# Designing a minibinder against a dienelactone hydrolase family protein

The target was a bacterial dienelactone hydrolase family protein.

Target sequence: MSLAAIQDVAFPASTGRPMRAALALGNGGARRPGSFVIHEIFGLNDDIRRITARVADLGYVALAPDLFDTGSARVLCVLRAFLALRRREGPAFADLEAARAWLARRPEVDAARTGVVGFCLGGGFALVYAVRAPLAAAGVFYGEVPKSAEELRGVCPVVAGYGGRDRLFASQGRRLEELLAELRVPHDVHVYSGAGHSYMSRHTGAMATLAAWGPMAVGFNADAEADSWRRIEAFFRTHLG

Starting binder: DDFNPDEYQELDLDGVPVAIIPLDDGDSHMYIIHFEDDDFIYDIYVNEETGDIAMLIYDKDKDLQGAFFASN

Predicted starting complex, target first:
């Protein structure tokens, strides 16, 4: 089965500056649900394009905005996005809202049914943004989790995956499940004991090797990835359509 | 645009105080971006020549909790 084709698009960001994004229309009838894909600290790369096409193959119109396409040096884009997430506020959230509004206006999209899926940095953004935006389902993969249930009040149903070997985030996955249960939010949160951080991503080279030996045990895990996609598909079918 | 990695400086990035610490490597292409929040201490090692970034995240006891590496 081939992955859906990717189109490069652009639309005004919150600042008015054009923001680039990857769009996968996929196959299907008119007026399908839409879903965002929010990238890792590596930006909108080929791996995120592959993931965006994979989301489209589930039956959705998928859009992956490039949050690092701001005109600044890459390190500043990464830093500002990271700080925005840690502070729960900043231009990145306005850019996500611009992307949501643009996606909702596509003729192929049923604006009443929009989801999000995010990875690492983007997992944290997906979760926090889902509290504030009219989303029907959120996929949160190895992303930062707020410390209190109050910060998640109002969030849509959540499917999430975490690696048990990830020193920084494994406990946050367990916390996410507890907080969503307390709030009585429909959820499917799983911690994969044999996986580390970014287990759904294809990273290579010397830096990937170093990251694999670090405290987050960064690395692709085929079984955890496959199970995560099965859970995304089932969860999104139930809550997004 | 006030960002100059060749000299020590302190910046306010979106309300967060950040220190830029040049590394003494002879080329001035390497530096550390240092900042903290309530939970963690962050050191971002940057090599401008290669585009390599390593973000190290420590808890308040200075135990390493996370390490992210990016290229390009």
């Amino acid at each position: 089965m081939s992955l859906a084709a990717i189109q490069d698009v652009a639309f005004p960001a919150s600042t008015g500056r054009p923001m680039r994004a990857a769009l996968a229309l996929g196959n299907g009838g008119a007026r399908r649900p839409g879903s965002f894909v929010i990238h890792e600290i590596f930006g909108l790369n080929d791996d995120i394009r592959r993931i965006t096409a994979r989301v489209a193959d589930l039956g959705y119109v998928a859009l992956a905005p490039d949050l690092f396409d701001t005109g600044s040096a890459r390190v500043l884009c990464v830093l500002r996005a990271f700080l925005a997430l840690r502070r729960r506020e900043g231009p990145a959230f306005a850019d996500l809202e611009a992307a949501r509004a643009w996606l909702a206006r596509r003729p192929e999209v049923d604006a009443a049914r929009t989801g999000v899926v995010g990875f690492c940095l983007g997992g944290g953004f997906a979760l926090v943004y889902a509290v504030r935006a009219p989303l029907a389902a959120a996929g949160v993969f190895y992303g930062e989790v707020p410390k209190s249930a109050e910060e998640l009040r109002g969030v849509c149903p959540v499917v999430a995956g975490y690696g048990g070997r990830d020193r920084l985030f494994a406990s946050q996955g367990r916390r996410l499940e507890e907080l969503l249960a307390e709030l009585r939010v429909p959820h499917d949160v799983h911690v994969y004991s044999g996986a580390g951080h970014s287990y759904m991503s294809r990273h290579t080279g010397a830096m990937a090797t170093l990251a694999a030996w670090g405290p987050m045990a960064v690395g692709f895990n085929a079984d955890a990835e496959a199970d995560s996609w099965r859970r995304i598909e089932a969860f999104f079918r139930t809550h997004l359509g | 645009d006030d960002f100059n990695p060749d000299e020590y400086q302190e910046l306010d990035l979106d309300g967060v105080p950040v220190a830029i610490i040049p590394l003494d490597d002879g080329d001035s292409h390497m530096y550390i971006i240092h900042f903290e929040d309530d939970d963690f201490i962050y050191d971002i090692y940057v090599n401008e020549e290669t585009g390599d970034i390593a973000m190290l995240i420590y808890d308040k006891d200075k135990d390493l909790q996370g390490a992210f590496f990016a290229s390009n």

All structures and binding outcomes here came from computation, not measurement.

## 1. D14Q, G15W, V46F, F68Y

Together, D14Q, G15W, V46F and F68Y were predicted to hurt binding badly relative to the starting design, the first reference. Binder D14 had formed a salt bridge with target R80, and binder F68 had nestled among target I41, C120, H197 and M216. Removing the charge or burying a hydroxyl could have been costly, but the mutant could not be placed reliably.

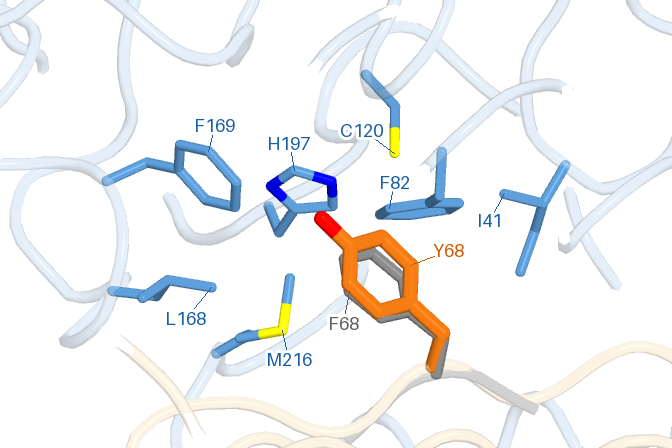
F68Y (old side chain gray, new orange) beside target I41, C120, H197 and M216 (blue). Each close-up shows one of several predicted models, with close polar atoms joined by dashes; the text counts only contacts that most of the models share.

## 2. Y42W, I44L, G66L, A67F

The computed outcome for Y42W, I44L, G66L and A67F was a large loss. Binder Y42 had rested on target F82 and hydrogen-bonded to R86, while binder G66 and A67, on strand 5, lay by target P215. No trustworthy complex emerged, leaving the lost hydroxyl and a crowded strand as possible causes.

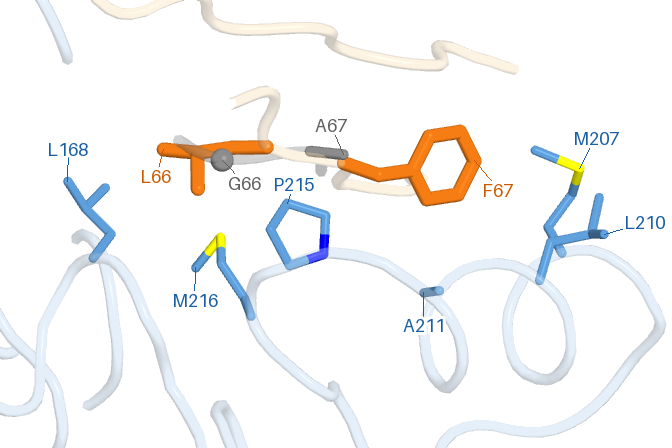
A67F and G66L near target L168, A211, P215 and M216.

## 3. I33W, G66L

After I33W and G66L, the binder was expected to hold the target far more loosely than the reference. Binder I33 had only grazed target V75 and L79, as binder G66 had target L168, P215 and M216. The mutant's position was uncertain, but light contact may not have meant room for larger side chains.

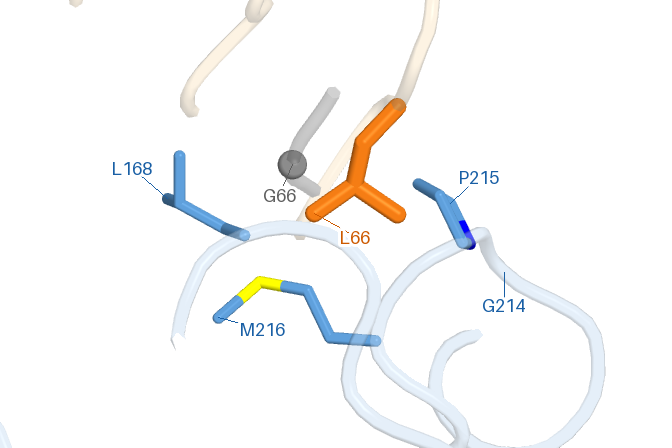
G66L, laid onto the reference pose, beside target L168, G214, P215 and M216.

## 4. G66L, F69T

With G66L and F69T, predicted affinity fell sharply, and no dependable arrangement was found. Binder F69 had covered target M207, L210 and A211, a nonpolar patch that small, polar threonine would probably suit poorly. Every mutant carrying G66L had now fared badly, casting suspicion on it without isolating it.

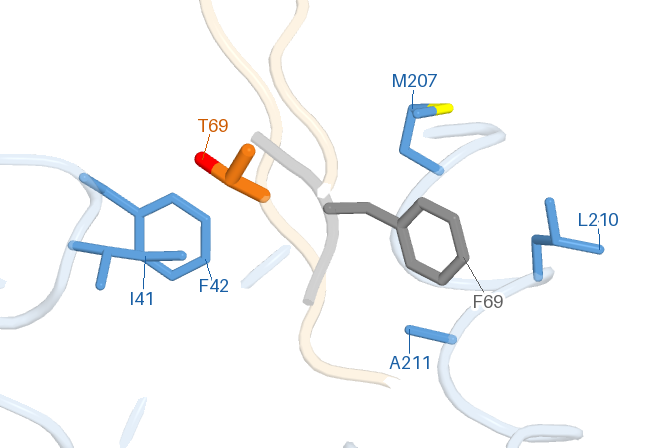
F69T near target I41, F42, M207, L210 and A211.

## 5. F68M, S71D

F68M and S71D seemed to help binding in the model. Binder M68 kept the ring's partners, target I41, C120, H197 and M216, and added F42, perhaps because a flexible chain fitted this pocket better. Binder D71 only brushed target M207. The whole binder also shifted, bringing its Y31 onto target V75 and breaking its D14 salt bridge to target R80. This mutant became the reference.

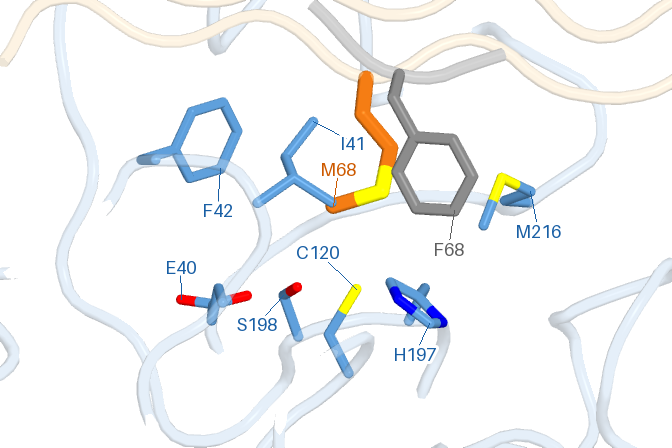
F68M among target I41, F42, C120, H197 and M216.

## 6. F40V, V46T, E48F, N72Q

Against the new reference, F40V, V46T, E48F and N72Q gave a large predicted loss. Binder E48 had hydrogen-bonded to the backbone of target R74 and V75, which a phenylalanine side chain cannot do. In a shifted pose, binder T46 kept target V75 but lost R74 and V78, and binder V40 fell short of target L168. Any of these could have contributed.

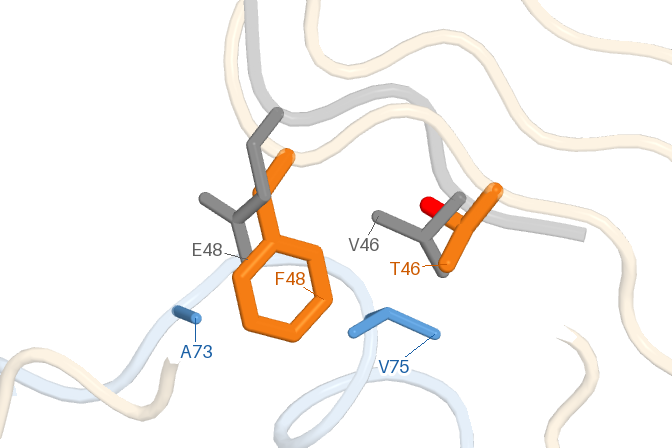
E48F and V46T by target A73 and V75, with the old binder laid onto the new pose.

## 7. L13W, G15W, I53D, M68Q

After L13W, G15W, I53D and M68Q, the modelled grip was far looser, with no credible placement. Binder I53, on strand 4, had leaned on target I41 and the target's own F68, while binder M68 had filled its pocket. Putting charged or polar groups on these largely nonpolar surfaces plausibly meant shedding water with little in return.

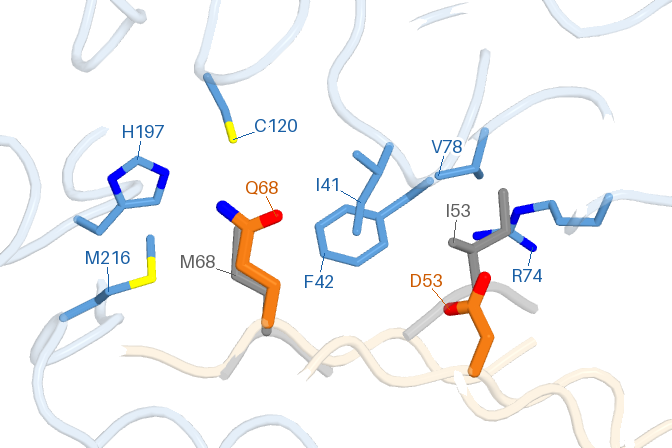
M68Q and I53D near target I41, F42, V78, C120, H197 and M216.

## 8. L11F, Q65E, A67E, M68I

Where L11F, Q65E, A67E and M68I were made, computed affinity slipped. Binder E67 gained contact with target G214 and P215, but binder I68 made no lasting contact at all. Isoleucine is shorter than methionine and branches near the backbone, so it may have lacked the reach for the pocket.

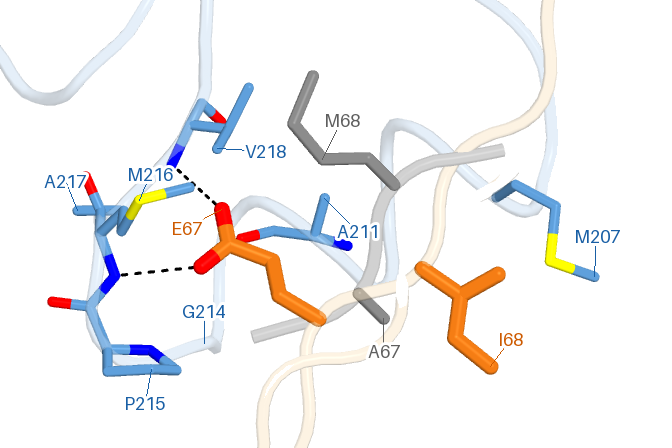
M68I and A67E near target G214, P215 and M216, with the old binder laid onto the new pose.

## 9. I33E, D37Y, V46I

I33E, D37Y and V46I were predicted to harm binding severely. Binder I33, on strand 2, had lain against target V75, V78 and L79, a greasy helix face unlikely to welcome glutamate. Tyrosine also could not reproduce the salt bridge from binder D37 to target R86. Without a reliable structure, both explanations remained conjecture.

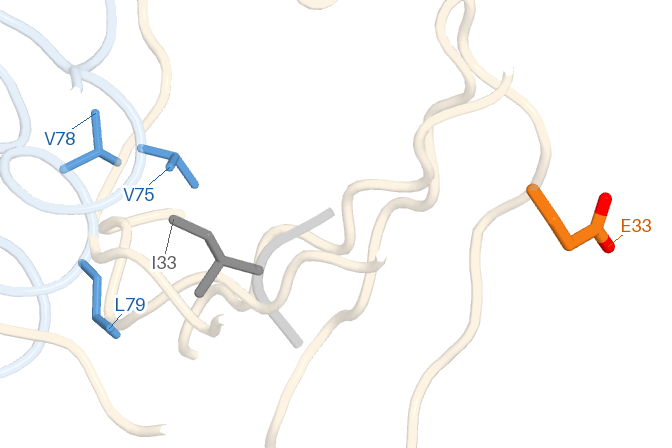
I33E, laid onto the reference pose, facing target V75, V78 and L79.

## 10. D14W, E48D, G51W, G66W

The modelled result of D14W, E48D, G51W and G66W was a heavy loss, and the binding geometry was unresolved. The backbone of binder G51 had hydrogen-bonded to target R74, and binder G66 had skirted target P215 and M216. Tryptophans may have blocked these close approaches, while shortening binder E48 may have cost its hydrogen bonds.

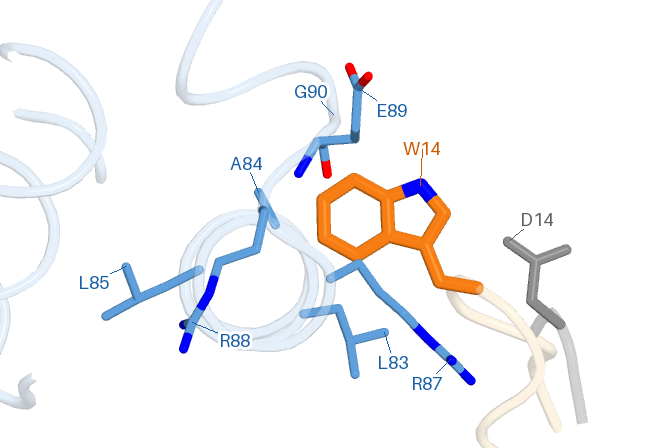
D14W, laid onto the reference pose, near target L83, A84 and R87.

## 11. A67E, M68I

With only A67E and M68I, the binder was predicted to hold on more loosely than the reference. Binder E67 again met target G214 and P215, while binder I68 kept target I41 and M216 but lost F42, C120 and H197. This supported the idea of an underfilled pocket, although the new charge could also have mattered.

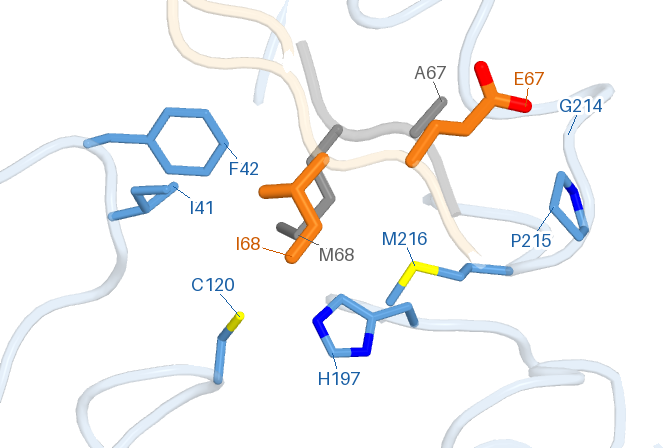
M68I and A67E beside target I41, F42, C120, H197, P215 and M216.

## 12. L13E, I53V, A67M

L13E, I53V and A67M appeared to help computed binding. Binder M67 reached target L210 and G214, suggesting that a long, uncharged chain suited a surface alanine had hardly used. Binder V53 retained target I41 and F68, while binder E13 gave up target L83. Elsewhere, binder I57 met target L168, and binder D37 lost its salt bridge. All three replacements passed into the reference.

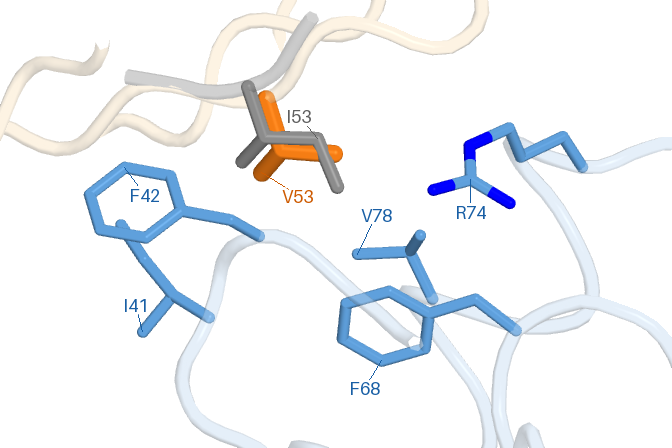
I53V near target I41, F42, F68, R74 and V78.

## 13. E48V, L64F

Compared with that reference, E48V and L64F produced a predicted loss. Binder F64 gained packing against target R167, L168 and P215, but binder V48 forfeited the hydrogen bonds to the backbone of target R74 and V75. Carboxylates suit the exposed amides at the start of a helix, so that loss may have outweighed the new contacts.

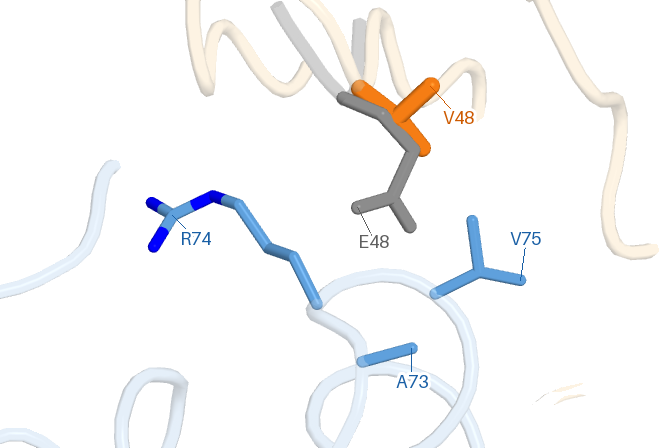
E48V beside target A73, R74 and V75.

## 14. V46I, M68F, D71S

With V46I, M68F and D71S, expected affinity dropped steeply. The restored binder F68 touched target I41, F42 and H197 but missed C120 and M216. Binder S71 lost the hydrogen bonds that D71 had by then formed with the backbone of target A206 and M207, and binder I46 kept only target V75. The blame could not be divided among the three.

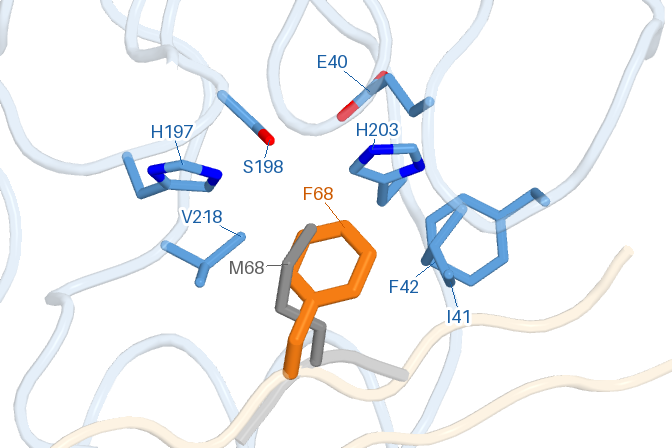
M68F near target I41, F42, H197 and H203.

## 15. D1M, F3L, F40Y, K60L

After D1M, F3L, F40Y and K60L, the modelled binder held on more tightly and became the reference. Binder L3 traded target L76 for A73 while keeping V75, and binder Y40 stayed on target L168. Binder M1 and L60 had no stable partners. The gain may have been indirect: on the binder's helix, E7 hydrogen-bonded to the backbone of target A73, and both E7 and E10 settled against target L76.

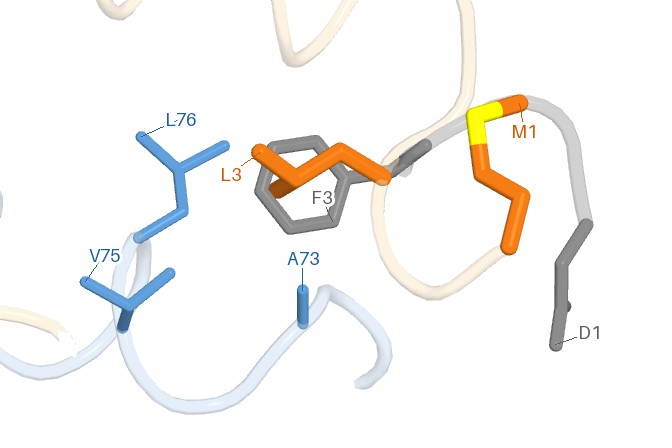
F3L and D1M by target A73, V75 and L76, with the old binder laid onto the new pose.

## 16. A19S, E36K, D59S

A19S, E36K and D59S were computed to hurt binding greatly. None of the original residues had steadily touched the target, and binder K36 only skimmed target R86, so direct contacts did not explain the result. The binder moved, and its E7, E10 and D14 lost their interactions with target A73, L76 and L83, respectively.

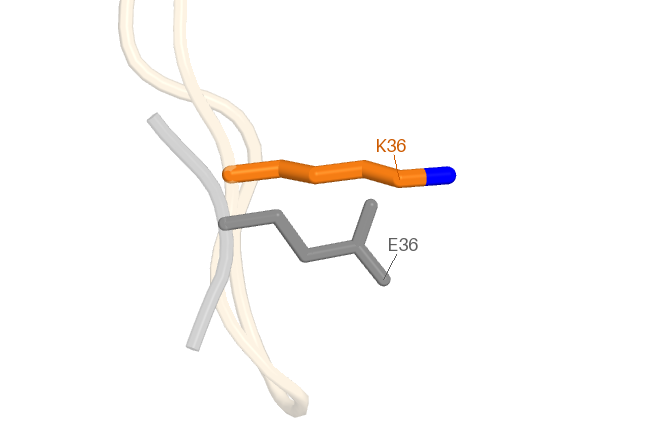
E36K, with no target residue close enough to be drawn.

## 17. F35V, D39Y, Y40I, A70Y

The predicted outcome for F35V, D39Y, Y40I and A70Y was a wash, and the reference stood. Binder Y70 added target N45 and D47 to alanine's partners, F42 and H203. However, binder V35 lost target R86, binder Y39 the salt bridge to target K147, and binder I40 the contact with target L168. Gains and losses may have cancelled.

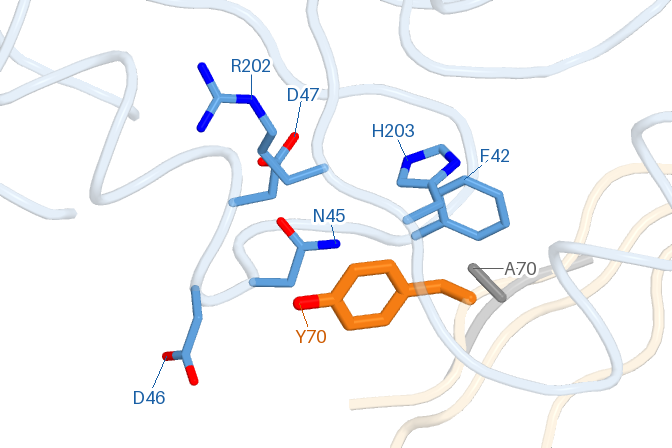
A70Y near target F42, N45, D47 and H203.

## What the predictions favored

The best design was mutant 15, predicted to bind far better than the start. It carried D1M, F3L, L13E, F40Y, I53V, K60L, A67M, F68M and S71D.

Final binder: MDLNPDEYQELDEDGVPVAIIPLDDGDSHMYIIHFEDDDYIYDIYVNEETGDVAMLIYDLDKDLQGMMFADN

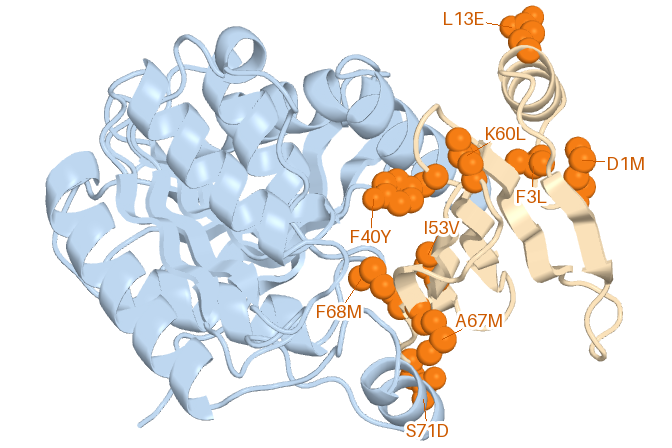
The final complex, with the target pale blue, the binder pale orange and side chains that differ from the start as orange spheres.

Since no replacement was tested alone, each preference was an inference. The predictions favored flexible, nonpolar side chains on strand 5: binder M68 in the pocket of target I41, F42, C120, H197 and M216, and binder M67 on target L210 and A211. Beside them, binder F69 covered target M207 and L210. They also favored a hydrophobic sheet face, with binder I33, F35, Y42, V46 and V53 along the target helix from R74 to R86.

Around the edge, acidic side chains suited the target's basic ones, with binder E7, E10, D14, D37 and D39 pairing with target R17, R80, R87, R86 and K147, respectively. Glutamate also seemed worth keeping at binder position 48, since every mutant that changed it lost ground, although it was not among the final contacts.

The predictions disfavored combinations that put bulk at binder G51 or G66, changed V46, introduced charge at positions 33 or 53, or exchanged M68 for a branched, aromatic or polar residue.